# Nanobody substitutions against UPF0235 protein COA94_00010

The target is UPF0235 protein COA94_00010 from a Rickettsiales bacterium.

Target sequence: MPKIALKVKAGARQNSINGIIEIDNKPYLKLSIKSSPEKGKANKMIIDFLAKEWGMRKSDLTIISGKTSQYKILHIKEP

Starting nanobody, numbered sequentially along the chain: QVQLQESGGGLVQAGGSLRLSCAASGNTYYFILMGWYRQAPGKEREFVAAIAGRGTTLYADSVKGRFTISRDNAKNTVYLQMNSLKPEDTAVYYCASGVDTYWGQGTQVTVSS

The two are predicted to dock like this:
């Protein structure tokens, strides 16, 4: 069951996937997100953006940790 | 469960090319995001490349322009084409699903000068 660690820069000019960085031997997917860092706005935009980029349903993606932090854990639901 | 099997490693001269394959079996939902990492002796594992199900690709700066990741969804297989190989590319290369969720056994790539 995939969990993906994210490092999120809110307030960017465009949504983008910027690469992967390792922090303490754990890989984080680097994201830029247009929305402000307010938890409800950025988190929704992250899910909308990644669902579109990965060809998934939004309902299969959930931020389960770090909802108010730049360091988040994304859970990808198994069908 | 998912199982990942790397192949295609070997010994190659600097400037040469290799193509790595990662065949995946089991729950195909985990193939949404697939990638390659490498670990040289005495060093930490580092990211190389990743590809999403819709074909979006990511590369480490050290391999950009030399390596190409691709996928064949019908075969559940991810490929890493490695061109212009350098001795510093010598490492065990691992296939991974979901960035860091499932790992293969690794395949050795050795680049001689």
């Amino acid at each position: 069951m995939p969990k993906i660690a994210l490092k999120v820069k809110a307030g960017a000019r465009q949504n983008s996937i910027n690469g992967i960085i390792e922090i303490d031997n754990k890989p984080y997917l680097k994201l830029s997100i247009k929305s402000s860092p307010e938890k409800g706005k950025a988190n929704k935009m992250i899910i909308d953006f990644l669902a579109k980029e990965w060809g998934m349903r939004k309902s299969d993606l959930t931020i389960i940790s770090g909802k108010t932090s730049q360091y988040k854990i994304l859970h990808i639901k198994e069908p | 469960q998912v199982q990942l099997q790397e192949s295609g490693g070997g010994l190659v001269q600097a400037g040469g090319s290799l193509r790595l394959s990662c065949a995946a079996s089991g729950n195909t939902y985990y193939f949404i995001l697939m990638g390659w990492y490498r670990q040289a002796p005495g060093k930490e594992r580092e990211f190389v490349a990743a590809i999403a199900g819709r074909g979006t690709t990511l590369y480490a700066d050290s391999v950009k322009g030399r390596f190409t990741i691709s996928r064949d969804n019908a075969k559940n297989t991810v490929y890493l084409q490695m061109n212009s190989l350098k001795p510093e590319d010598t490492a065990v290369y691992y296939c991974a699903s979901g960035v860091d969720t499932y790992w293969g056994q690794g395949t050795q790539v050795t680049v001689s000068s």

All structures here are modeled, so read every effect on binding as a prediction rather than a measurement.

## Variant 1

Problem: The starting design is the reference, the best so far, and it has no reliable pose from which to read contacts. If it acquires Y to G at position 30 in CDR1, which way does predicted binding move?

Solution: Probably nowhere. The pose remains uncertain, so contacts explain nothing, and the reference stands.

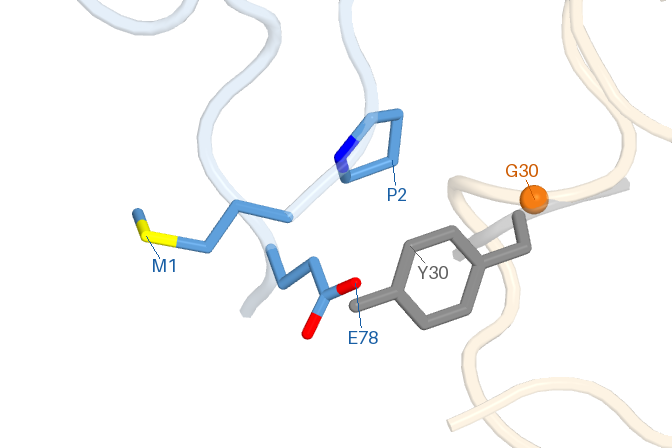
Y to G at position 30, with target M1, P2 and E78; close-ups show the old side chain in gray, the new in orange and target residues in blue. These views use one predicted model apiece and draw its polar contacts as dashes; the text counts only contacts that most of the models share.

## Variant 2

Problem: Binder G53, in CDR2, likewise has no dependable contacts. Is a variant with G to N at position 53 predicted to bind better or worse?

Solution: Far better. N53 lies against target W54, a helix residue, and hydrogen bonds to its backbone. The amide may supply an anchor that glycine cannot. This variant becomes the reference.

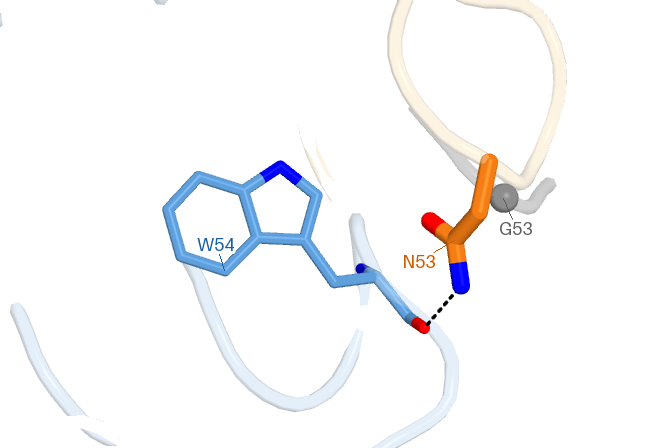
G to N at position 53, with target W54.

## Variant 3

Problem: Binder R54, in CDR2, hydrogen bonds to the backbone of target K52 and rests on target W54 and G55. Does R to Q at position 54 favor or disfavor modeled binding?

Solution: It disfavors it. Glutamine touches target E53, W54 and G55 but loses the hydrogen bond, probably because it lacks arginine's reach. R54 stays.

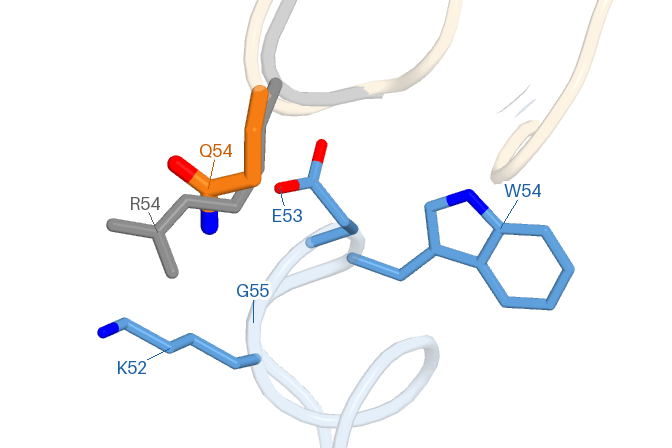
R to Q at position 54, with target K52, E53, W54 and G55.

## Variant 4

Problem: Binder I32, in CDR1, sits against target W54, M56 and I76. If the reference acquires I to L at position 32, where does predicted binding go?

Solution: Downward, most likely. Leucine keeps only M56. Binder Y37 also leaves target E22 and P27, and binder R45 loses its hydrogen bond to the target N25 backbone. The two side chains are equally large, so this hydrophobic patch seems sensitive to shape. I32 stays.

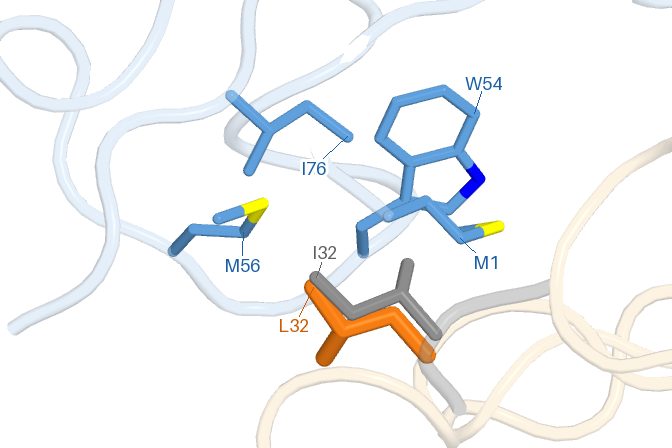
I to L at position 32, with target M1, W54, M56 and I76.

## Variant 5

Problem: Binder T56, in CDR2, hydrogen bonds to target E53. Should a variant with T to N at position 56 be expected to bind better or worse?

Solution: Neither; it is about the same. The pose shifts, and N56 trades the bond for contact with target G19 and I20. Binder L33 gains target I4, I20 and P27, while binder I32 loses I76 and Y37 loses E22 and P27. Gains and losses may cancel. T56 stays.

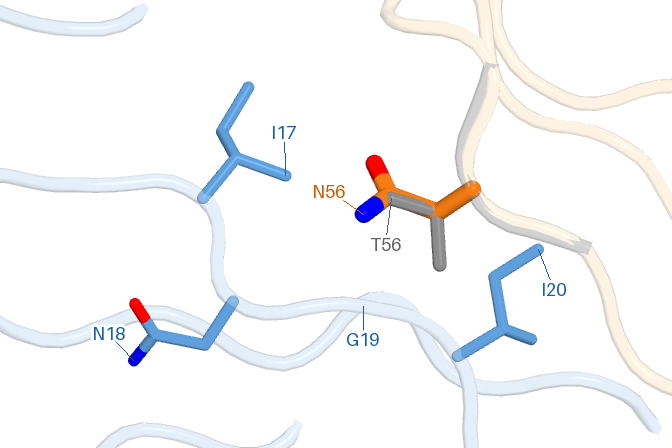
T to N at position 56, with the old binder laid onto the new pose and target I17, N18, G19 and I20 drawn.

## Variant 6

Problem: In the current reference, binder Y30 touches target M1, P2 and E78, hydrogen bonding to E78 and the M1 backbone. Does Y to G at position 30 now favor or disfavor predicted binding?

Solution: It disfavors it. Glycine makes no lasting contact, and binder Y37 and D100 both lose target P27. The same substitution is neutral in variant 1, presumably because there is no settled interface to damage there. Y30 stays.

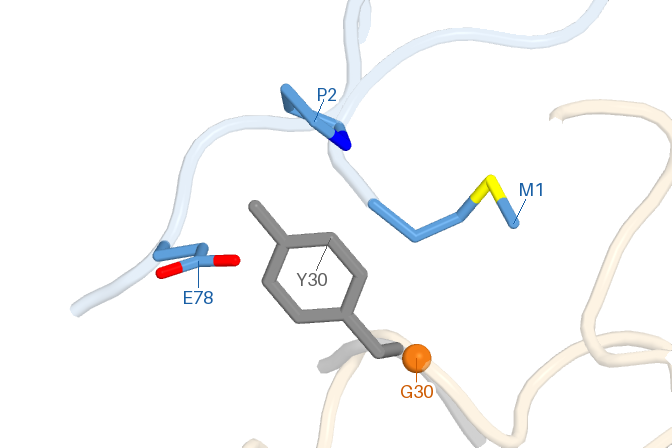
Y to G at position 30, with target M1, P2 and E78.

## Variant 7

Problem: Binder G98, in CDR3, has no consistent contact with the target. With G to L at position 98, which way does modeled binding move?

Solution: Upward, by a large margin. L98 settles against target I20 and P27. Binder Y29 and V99 gain target P2, and Y37 hydrogen bonds to target E22. In exchange, Y29 leaves target I76 and K77, and Y30 loses its bond to M1. A side chain here may fill a gap or steady a loop that glycine leaves flexible. This variant becomes the reference.

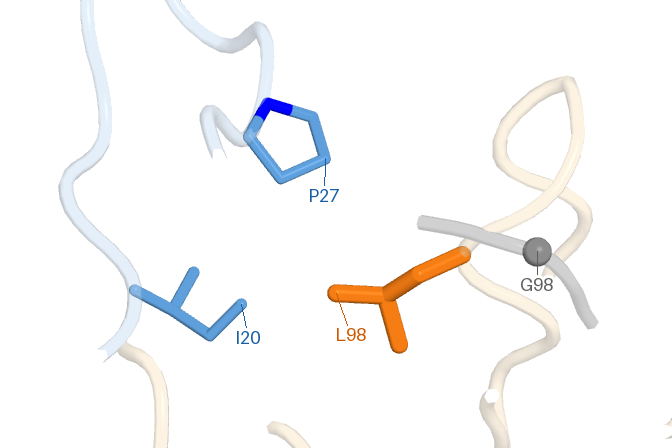
G to L at position 98, with target I20 and P27.

## Variant 8

Problem: Binder A52, in CDR2, only grazes target W54. Is a variant with A to V at position 52 predicted to bind better or worse?

Solution: Worse. Valine merely brushes target I17, E53 and W54. Its branch next to the backbone may add awkward bulk without enough reach. The reference stands.

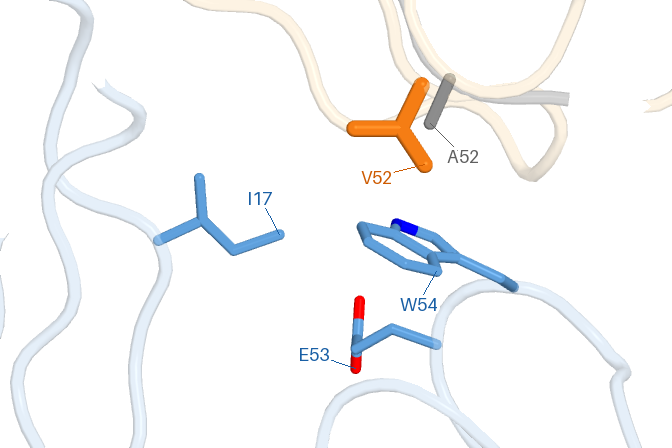
A to V at position 52, with target I17, E53 and W54.

## Variant 9

Problem: Binder L98 rests on target I20 and P27. Does L to D at position 98 favor or disfavor predicted binding?

Solution: Neither, it seems. Aspartate lightly touches target K3, I4, I20 and P27. Binder Y37 swaps its hydrogen bond to target E22 for contact with P27, and the backbone of binder F47 bonds to E22. Since a charged residue does about as well, hydrophobicity alone probably does not explain leucine's advantage over glycine. L98 stays.

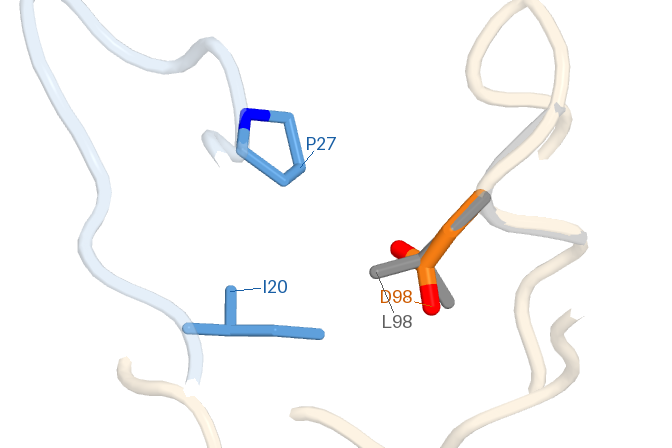
L to D at position 98, with target I20 and P27.

## Variant 10

Problem: Binder D100, in CDR3, touches target P2 and hydrogen bonds to the target K3 backbone, partly through its own backbone. If the reference acquires D to I at position 100, where does predicted binding go?

Solution: It probably stays flat. Isoleucine keeps only P2, but binder V99 takes over the backbone pairing with K3, which may compensate. Binder Y29 moves from target P2 to M56, while L33 loses target L29 and V99 loses target I4. D100 stays.

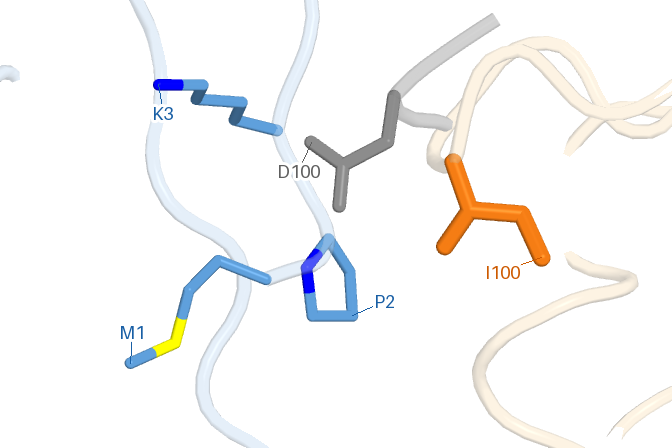
D to I at position 100, with target M1, P2 and K3.

## Variant 11

Problem: Binder A52 still makes only glancing contact with target W54. Is a variant with A to F at position 52 expected to bind better or worse?

Solution: Worse. The ring reaches target I17, L29 and W54, but binder L33 loses its contact with L29. A broad, rigid side chain may crowd its neighbor. The reference stands.

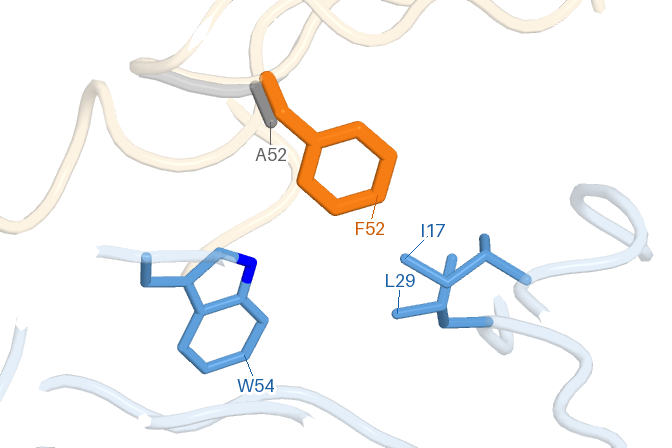
A to F at position 52, with target I17, L29 and W54.

## Variant 12

Problem: Starting again from binder A52, which skims target W54, does A to M at position 52 favor or disfavor modeled binding?

Solution: It favors it. Methionine nestles against target I17, L29, E53 and W54. Long, unbranched and flexible, it can plausibly fit a space that suits neither valine nor phenylalanine. This variant becomes the reference.

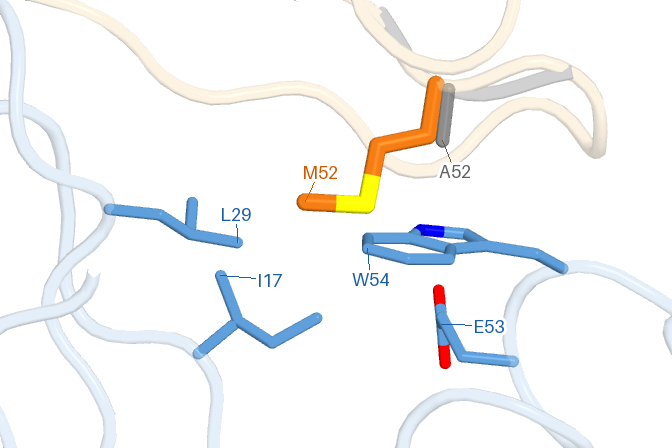
A to M at position 52, with target I17, L29, E53 and W54.

## Variant 13

Problem: Binder L58, in CDR2, covers the target strand residues I17, G19 and I20. With L to P at position 58, which way does predicted binding move?

Solution: Sharply downward. Proline retains only G19, and binder R54 loses its hydrogen bond to target K52. The short ring likely leaves the hydrophobic surface uncovered and may distort the binder's backbone. L58 stays.

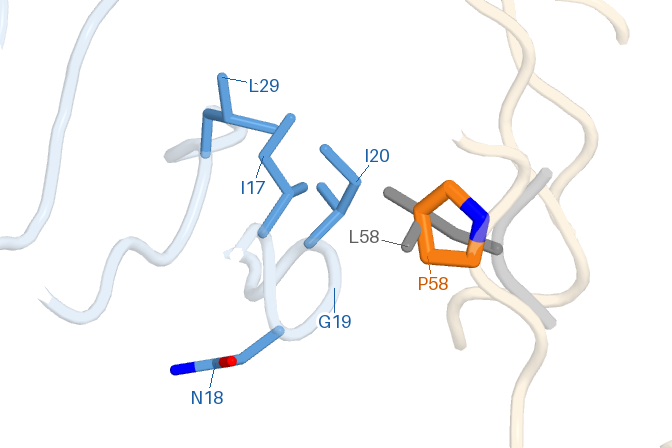
L to P at position 58, with target I17, N18, G19, I20 and L29.

## Variant 14

Problem: Binder M52 contacts target I17, L29, E53 and W54. Is a variant with M to T at position 52 predicted to bind better or worse?

Solution: Worse. Threonine just grazes I17 and W54, and the hydrogen bonds from binder R54 to target K52 and from binder T56 to target E53 disappear. Like valine, it is short and branched, and probably fills the space poorly. M52 stays.

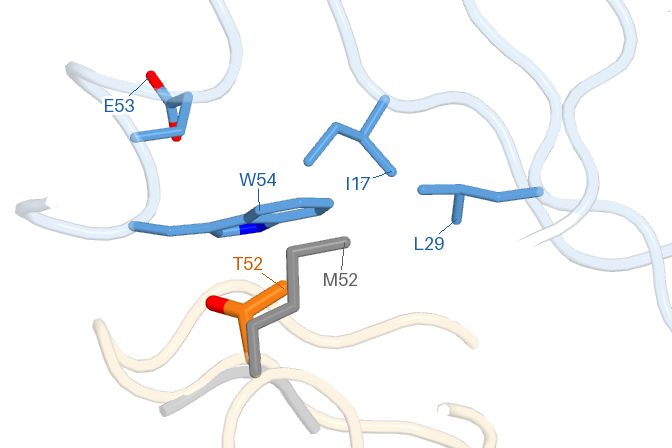
M to T at position 52, with target I17, L29, E53 and W54.

## Variant 15

Problem: Binder L58 lies across target I17, G19 and I20. Does L to M at position 58 favor or disfavor predicted binding?

Solution: Neither, apparently. Methionine keeps those contacts and adds target L29, but binder M52 loses target W54 and binder R54 loses its bond to target K52. Either sizable hydrophobic side chain seems able to cover this strand. L58 stays.

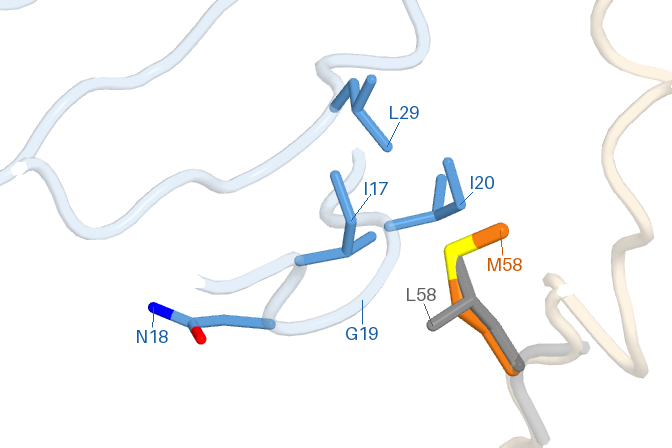
L to M at position 58, with target I17, N18, G19, I20 and L29.

## Variant 16

Problem: Binder N53 touches target W54 and hydrogen bonds to its backbone. If the reference acquires N to G at position 53, where does modeled binding go?

Solution: Downward, most likely. Glycine holds no stable contact, which suggests that the asparagine anchor still matters in this improved interface. N53 stays.

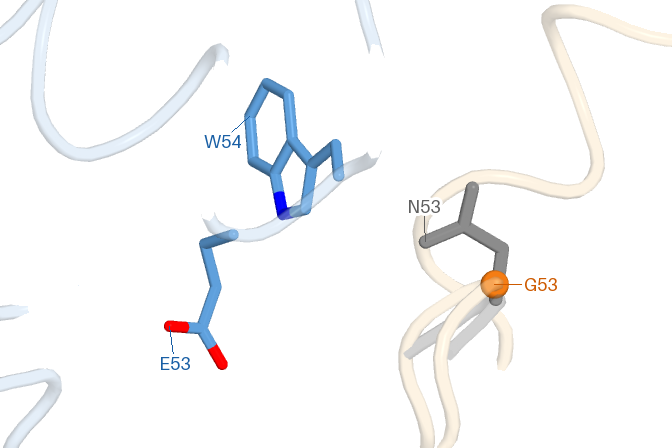
N to G at position 53, with target E53 and W54.

## The best design and what the target wants

The best design carries A to M at position 52, G to N at position 53 and G to L at position 98. It has a confidently modeled interface and is predicted to bind far better than the start.

Its sequence: QVQLQESGGGLVQAGGSLRLSCAASGNTYYFILMGWYRQAPGKEREFVAAIMNRGTTLYADSVKGRFTISRDNAKNTVYLQMNSLKPEDTAVYYCASLVDTYWGQGTQVTVSS

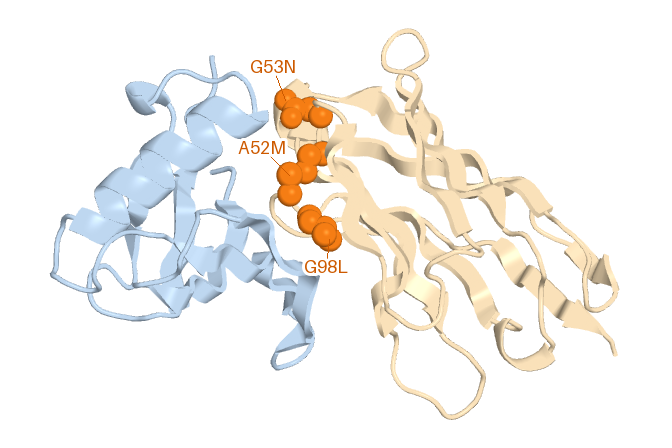
The whole final complex, with the target in pale blue, the binder in pale orange and side chains that differ from the start as orange spheres.

The predictions favor a binder that surrounds target W54 and covers the nearby strands. In CDR2, that means flexible methionine at 52, asparagine at 53 and arginine at 54 to bond with the target helix backbone, and leucine or methionine at 58 over target I17 to I20. In CDR1, isoleucine at 32 suits the patch formed by target W54, M56 and I76.

In CDR3, position 98 appears to need a side chain near target I20 and P27, with leucine and aspartate comparable, and the loop's backbone pairs with target K3. Positions 56 and 100 each tolerate the one alternative tried. Binder Y29, Y37, F47, V99 and T101 also contact the target, but their preferences are untested.

The predictions argue against short branched residues or phenylalanine at binder position 52, leucine at 32, glutamine at 54, glycine at 53 or 98, and especially proline at 58. Glycine at 30 is also costly in an earlier posed design, although Y30 is not among the best design's main contacts.